# Reshaping a minibinder against the HU protein of Buchnera aphidicola

The surface covered by this binder was largely hydrophobic: a sheet rich in phenylalanines, flanked by helices bearing aliphatic side chains and scattered charges. It belonged to the HU family DNA-binding protein of Buchnera aphidicola.

Target sequence: MVTSELCQKIAQKKNNLSIKFINLIVKKIIKIMVITLESGLPIQIRGFGSFYLKYLYPRILIDPTNLNKRLISETYVTRFRLSKKIKCILNI

The binder had 92 residues, forming a short strand and three helices.

Starting sequence: GFEESYRKPRRIYEKMKEILRKYMSPEDFEELERLGELLQKEARKEAEERKRRLEERGLPASGAAEALVGLALFAALALFARKFLEILEALQ

Predicted structure:
């Protein structure tokens, strides 16, 4: 939420900003997004959707084709969730 | 909202760009796209740095580092989000 507001302010004022200042703001926005996700919190864009990390526990999969076992270690995957309104408009 | 998670944010990003191109001047769209590219570049740099740091400490770099690479596309989505929502509201 807060991160998306900063992006909006940048886009609104870009004609009057130096390239160096814009680069600093972009770098700061990225660091905030990373810190938020590492804290286990989603990044939310109101009315649009959210981006979050999902934890997957360790597990063993058996390939049904050849019956080989494959160990899958614990990991994090990204998930992007769209609001219902957006999914309808995009037909997805 | 609809609670499905999406694993292909690039498809969403490209569809959003098609809509925005129709409703923005070419100059404004090019500048917005340039800012989106900058966000993606900075997000990739941050994800690569975090992966490197995990590997230097002998820690698993899978999953979490890949989740941060996915951040690059979400950062571009965050940049576009205000303009996209404005256009969607006008279409409804």

All structures and binding effects described here were computed rather than measured. Each variant was compared with the parent sequence, meaning the best design up to that point. Residues belong to the binder unless marked as the target's.

## Glutamate in place of Asp28

This replacement was predicted to be neutral, and the parent sequence was kept. Neither acid made a steady target contact from this spot in the second helix, so the extra methylene probably had little to influence.

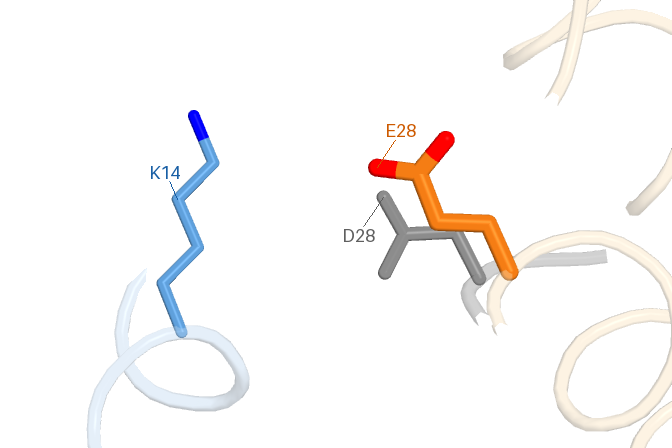
Glutamate (orange) in place of Asp28 (gray), with target Lys14 (blue). The close-ups each come from a single predicted structure, whose polar contacts are dashed; the text follows the consensus of the predictions, so the two can differ.

## Glutamine in place of Glu4, glutamate in place of Ser5, valine in place of Ala67 and Phe84

The variant ranked lower and could not be placed reliably on the target. In the parent sequence, Glu4 formed a salt bridge with target Lys87 and Ser5 hydrogen-bonded to target Tyr52, while Ala67 and Phe84 met target Leu53 and Ile86, respectively. Disturbing any of these could have mattered.

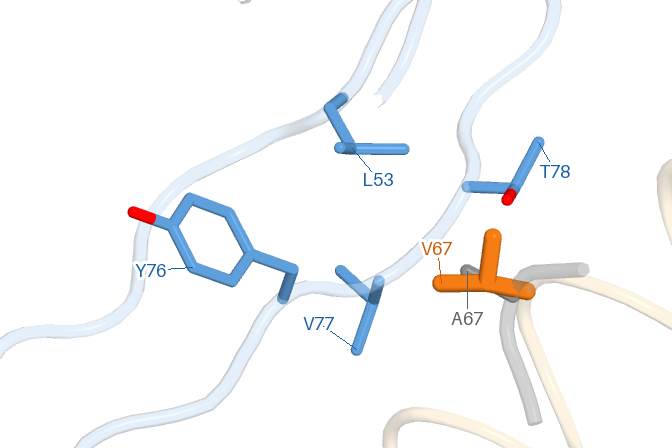
Valine in place of Ala67, with target Leu53, Tyr76 and Thr78.

## Valine in place of Ile12

Predicted affinity increased greatly, and this variant became the parent sequence. Valine, in the first helix, stayed against target Phe80 and Leu82 but gave up target Ile92. Third-helix contacts also rearranged, with Phe84 reaching target Leu90. The smaller side chain may have let the helices settle more comfortably.

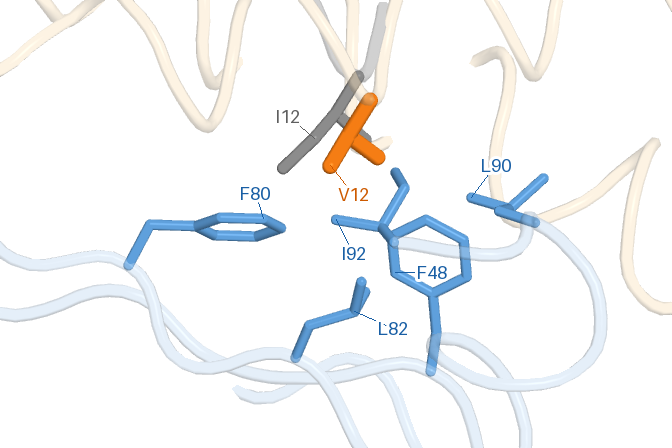
Valine in place of Ile12, with target Phe80, Leu82 and Ile92.

## Alanine in place of Leu88

This variant ranked far lower. Alanine still touched target Ile89 from the third helix, but the binder shifted and Leu85 left target Phe48. A larger side chain here may have helped seat the helix.

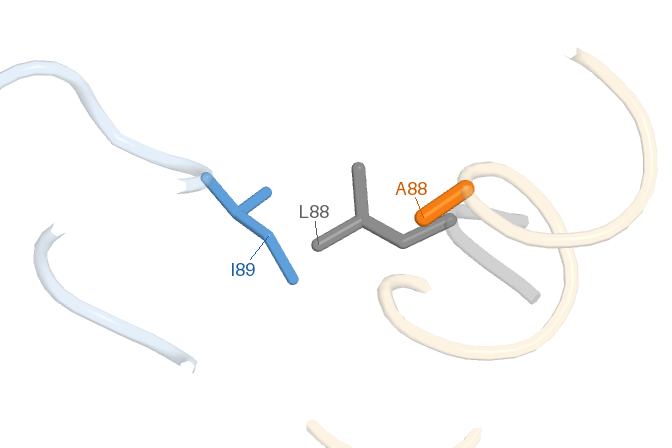
Alanine in place of Leu88, with target Ile89 and the old binder overlaid on the new pose.

## Methionine in place of Val12, glutamine in place of Ile19 and Glu42, tryptophan in place of Gly63

Together these were predicted to be strongly deleterious, leaving no dependable binding arrangement. Val12 had rested on target Phe80 and Leu82, and Glu42 on target Val26, Lys27 and Ile30; the others had only grazed the surface. Renewed bulk at position 12 was one possible cause.

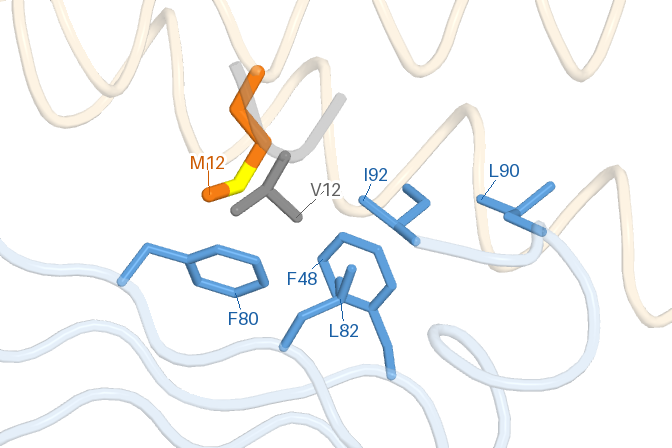
Methionine in place of Val12, with target Phe80 and Leu82.

## Isoleucine in place of Met16

The variant outperformed the parent sequence in silico and replaced it. Isoleucine kept methionine's contact with target Phe48 and added target Leu90. Its branched, less flexible side chain plausibly fitted the first helix more snugly against this hydrophobic patch.

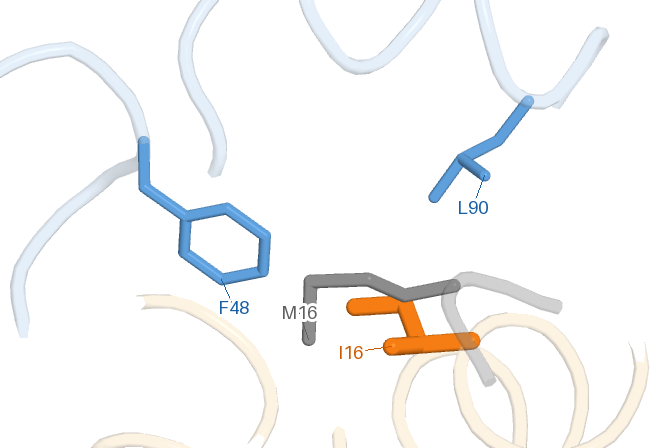
Isoleucine in place of Met16, with target Phe48 and Leu90.

## Methionine in place of Asp28, glycine in place of Glu31, lysine in place of Glu46, tyrosine in place of Lys83

Predicted affinity decreased sharply, and the binder's placement became uncertain. Only Glu46 had made a steady contact, with target Ile30. A positive charge facing that lysine-rich target helix, or a helix-weakening glycine, might have contributed.

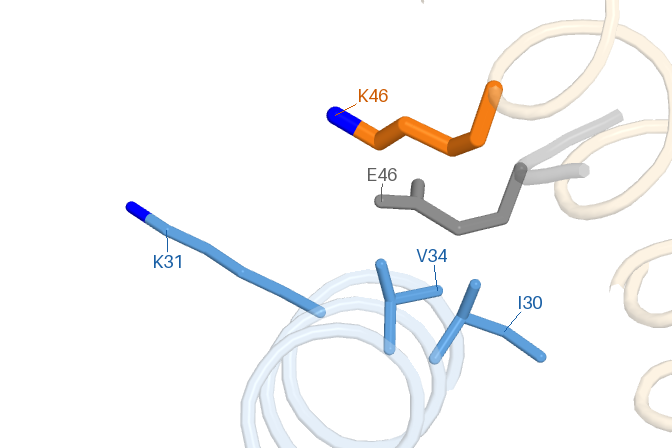
Lysine in place of Glu46, with target Ile30, Lys31 and Val34.

## Arginine in place of Lys8, isoleucine in place of Ala64, proline in place of Phe74, alanine in place of Arg82

This combination was expected to enhance affinity and was carried forward. Lys8 had sat near the like charge of target Lys87, whereas arginine made no steady contact. Ile64 extended alanine's contact with target Tyr76 to target Glu38 and Leu53. Pro74 kept target Phe51 but released target Thr78 and Phe80, and Ala82 met target Cys7 and Gln8, where arginine had found no steady partner.

Near the amino terminus, Phe2 gained a backbone hydrogen bond with target Lys84, while Glu3 touched target Gly49 and hydrogen-bonded to target Ser50. No replacement could be credited individually.

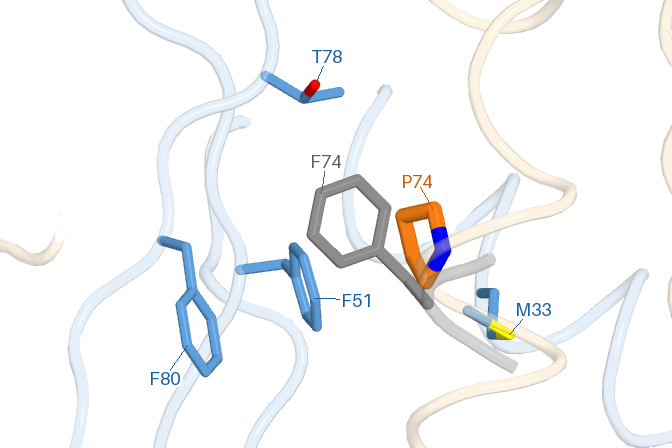
Proline in place of Phe74, with target Phe51, Thr78 and Phe80.

## Tyrosine in place of Leu88

Predicted affinity was essentially unchanged, so leucine stayed. Tyrosine lay against target Ile89 just as leucine had. Alongside the earlier alanine result, this suggested that the position needed bulk more than a particular shape.

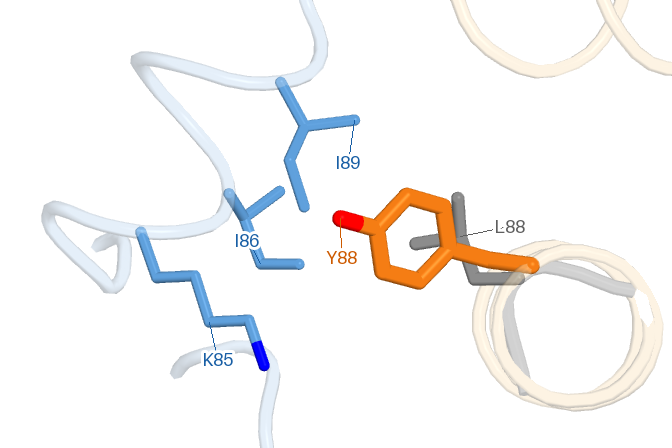
Tyrosine in place of Leu88, with target Lys85, Ile86 and Ile89.

## Aspartate in place of Glu3, arginine in place of Leu35, asparagine in place of Glu46, tyrosine in place of Phe84

The variant underperformed badly in silico, yielding no trustworthy complex. Shortening Glu3 may have broken its hydrogen bond to target Ser50. The other replacements altered residues that had faced hydrophobic partners: target Ile10, Ile22, Ile30 and Leu90.

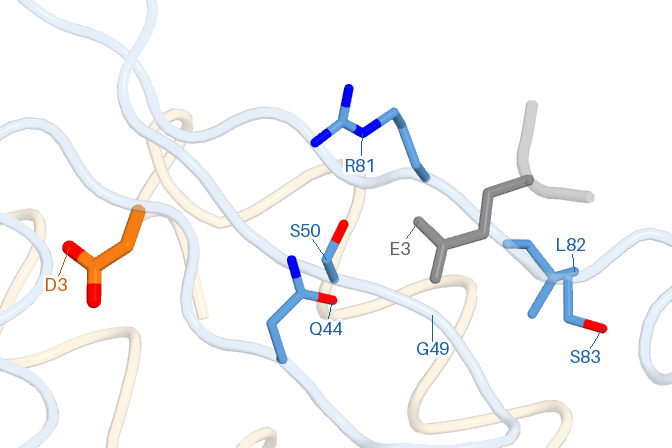
Aspartate in place of Glu3, overlaid on the earlier pose, with target Gly49 and Ser50.

## Tyrosine in place of Ile19 and Leu79, lysine in place of Leu71, valine in place of Pro74

This set ranked far lower, with no clear position on the target. Leu71 had contacted target Met33, Pro74 target Phe51, and Leu79 target Ile10 and Ala11. Putting a charge into this nonpolar face was a plausible cost, though it was not tested alone.

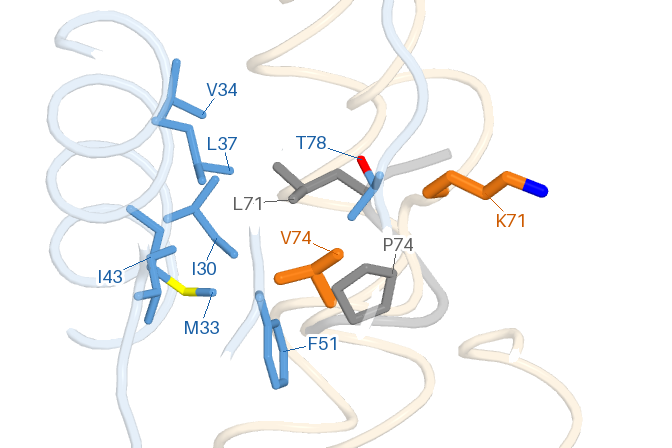
Valine in place of Pro74 and lysine in place of Leu71, with target Met33 and Phe51.

## Tyrosine in place of Pro9 and Leu32, valine in place of Ala78, leucine in place of Glu86

These were expected to reduce affinity greatly. Tyr9 added a hydrogen bond to the backbone of target Arg79, and Val78 reached target Phe51. However, position 32 lost target Ala11, and the recently gained Phe2 and Glu3 contacts disappeared, perhaps outweighing the additions.

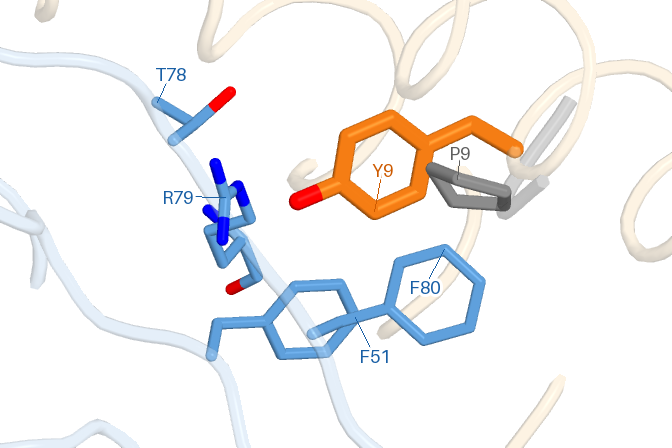
Tyrosine in place of Pro9, with target Phe51, Arg79 and Phe80.

## Leucine in place of Ile19

Predicted affinity fell steeply. Both isomers only brushed target Leu90, so local contacts did not explain the result. Farther away, Phe2 and Glu3 again lost their hydrogen bonds.

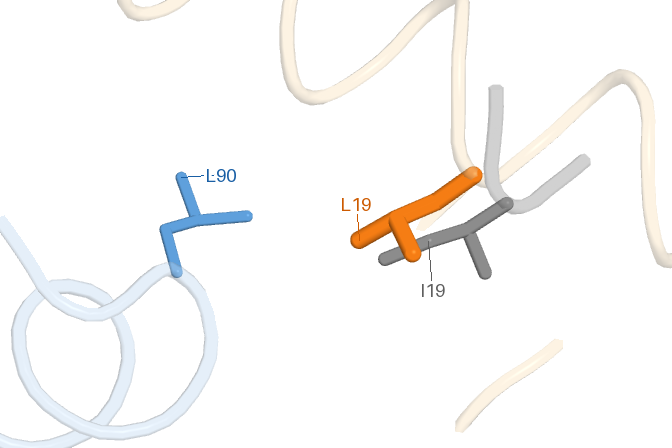
Leucine in place of Ile19, with target Leu90.

## Glutamine in place of Glu4, isoleucine in place of Glu42, lysine in place of Arg50, methionine in place of Ala75

The variant ranked far below the parent sequence. Ile42 kept glutamate's partners, Lys50 preserved the salt bridge to target Glu38, and Met75 added target Ile30. Yet the binder moved, and position 4 lost its backbone pairing with target Leu82 and salt bridge with target Lys87, suggesting a loosened strand.

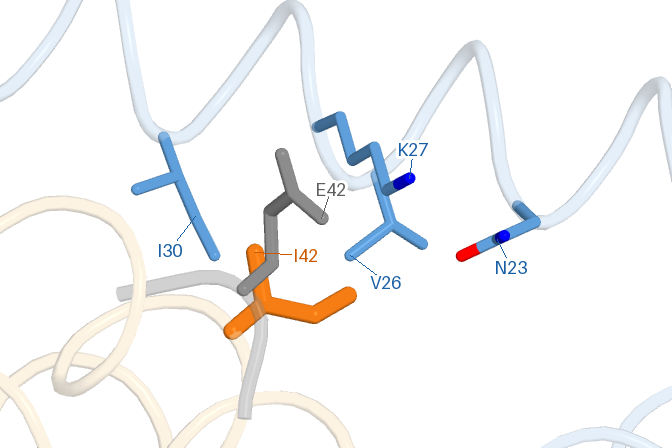
Isoleucine in place of Glu42, with target Val26, Lys27 and Ile30.

## Phenylalanine in place of Asp28

This replacement was predicted to be highly deleterious. Asp28, initially unpartnered, by now formed a salt bridge with target Lys13. Phenylalanine made no steady contact, and the binder shifted. Since glutamate had been tolerated earlier, negative charge may have been what counted.

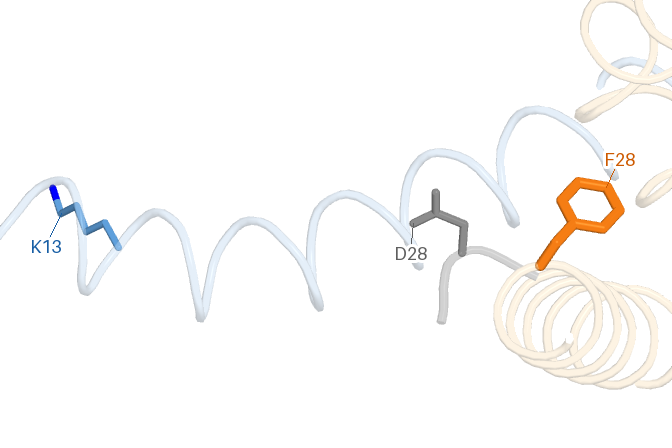
Phenylalanine in place of Asp28, with target Lys13.

## Aspartate in place of Leu85

A large decrease in predicted affinity followed. Leucine's packing against target Gly47 gave way to a salt bridge with target Lys85, while the binder moved and lost the Phe2 and Glu3 hydrogen bonds. The charge pair apparently could not substitute for nonpolar packing.

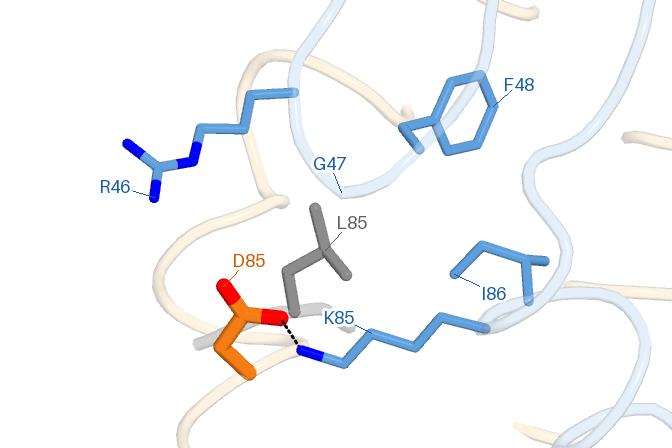
Aspartate in place of Leu85, with target Gly47 and Lys85.

## Glutamate in place of Tyr6, alanine in place of Pro9, glycine in place of Ala43, leucine in place of Ala75

In silico, this variant underperformed by a wide margin. Tyr6 had paired with the backbone of target Phe80 and nestled among target Phe80, Leu82, Lys87 and Ile92; glutamate kept none of this. Position 9 also lost target Phe51 as the binder shifted. Removing the aromatic ring probably contributed.

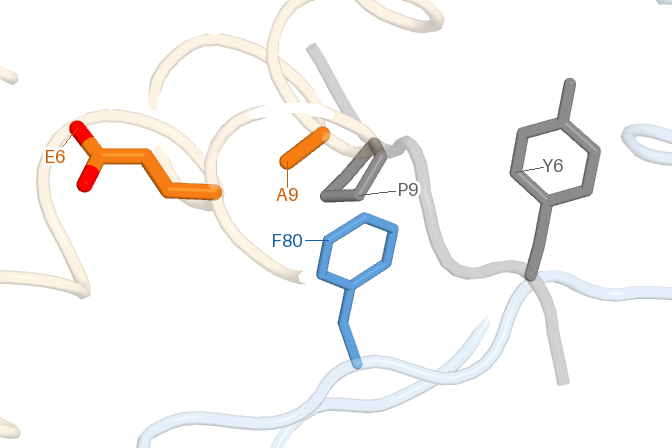
Glutamate in place of Tyr6 and alanine in place of Pro9, with target Phe80 and the old binder overlaid on the new pose.

## Tyrosine in place of Ala81

The variant ranked much lower. Alanine had touched target Phe48; tyrosine also reached target Ile45 and Ile86 and hydrogen-bonded to the backbone of target Gly47. The Phe2 and Glu3 hydrogen bonds vanished, however, so the ring may have been accommodated at the expense of the overall fit.

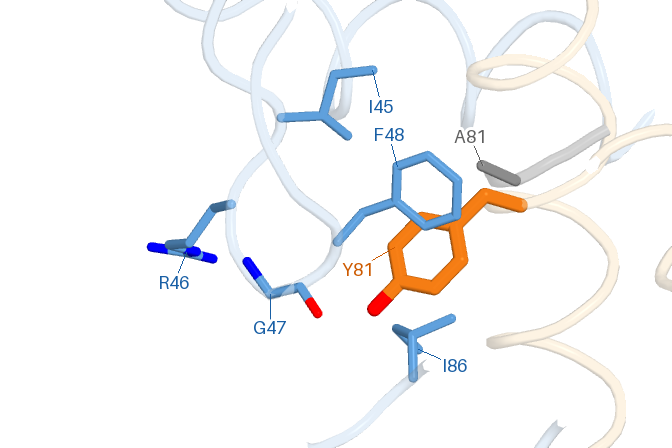
Tyrosine in place of Ala81, with target Ile45, Gly47 and Phe48.

## Tryptophan in place of Glu4, valine in place of Ile64, isoleucine in place of Leu77, leucine in place of Phe84

This combination was expected to reduce affinity severely. Val64 kept isoleucine's partners, but Ile77 lost target Phe51, and Leu84 traded target Leu90 for target Ile89. Trp4 touched target Ile92 instead of making glutamate's backbone pairing and salt bridge, a likely part of the cost.

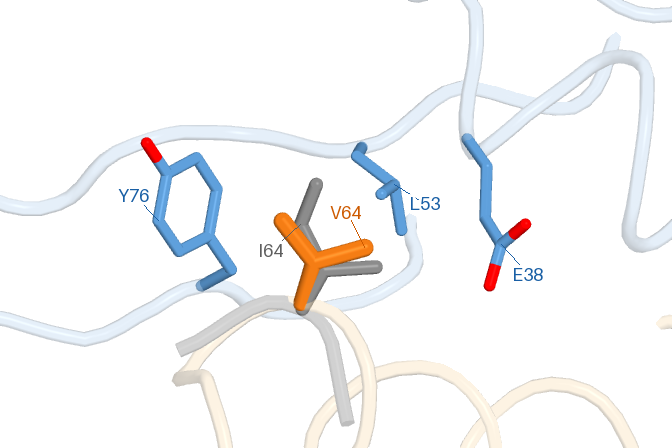
Valine in place of Ile64, with target Glu38, Leu53 and Tyr76.

## What the predictions favored

The best design ranked far above the start. It carried valine in place of Ile12, isoleucine in place of Met16, and the jointly introduced Arg8, Ile64, Pro74 and Ala82.

Final sequence: GFEESYRRPRRVYEKIKEILRKYMSPEDFEELERLGELLQKEARKEAEERKRRLEERGLPASGIAEALVGLALPAALALFAAKFLEILEALQ

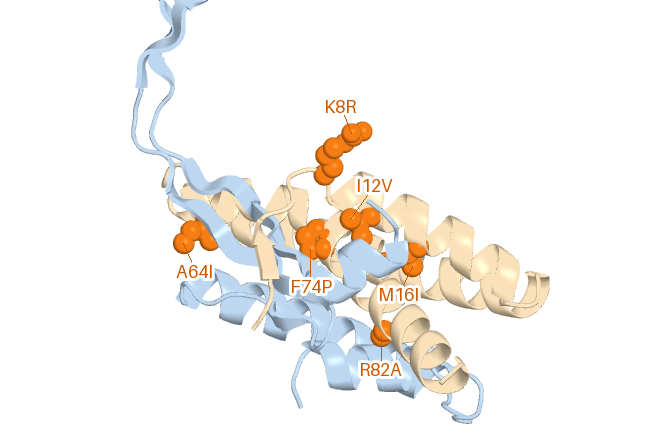
The final complex, with the target pale blue, the binder pale orange and replaced side chains as orange spheres.

The predictions favored an amino-terminal segment paired with the target's backbone through Phe2, Glu4 and Tyr6, supported by the tyrosine ring and by glutamates facing target Ser50 and Lys87. Even distant replacements disturbed this segment. Elsewhere, Asp28 and Arg50 complemented the charges of target Lys13 and Glu38.

Against target Phe48, Phe51 and Phe80, they favored nonpolar side chains of modest size: Pro9, Val12, Ile16, Pro74, Leu77 and Ala81. Around that core, they preferred isoleucine at 19, leucine at 85 and something bulky at 88.

Individually, the replacements to avoid in these models were leucine at 19, phenylalanine at 28, tyrosine at 81, aspartate at 85 and alanine at 88. New local contacts never raised predicted affinity when the amino-terminal hydrogen bonds were lost along the way.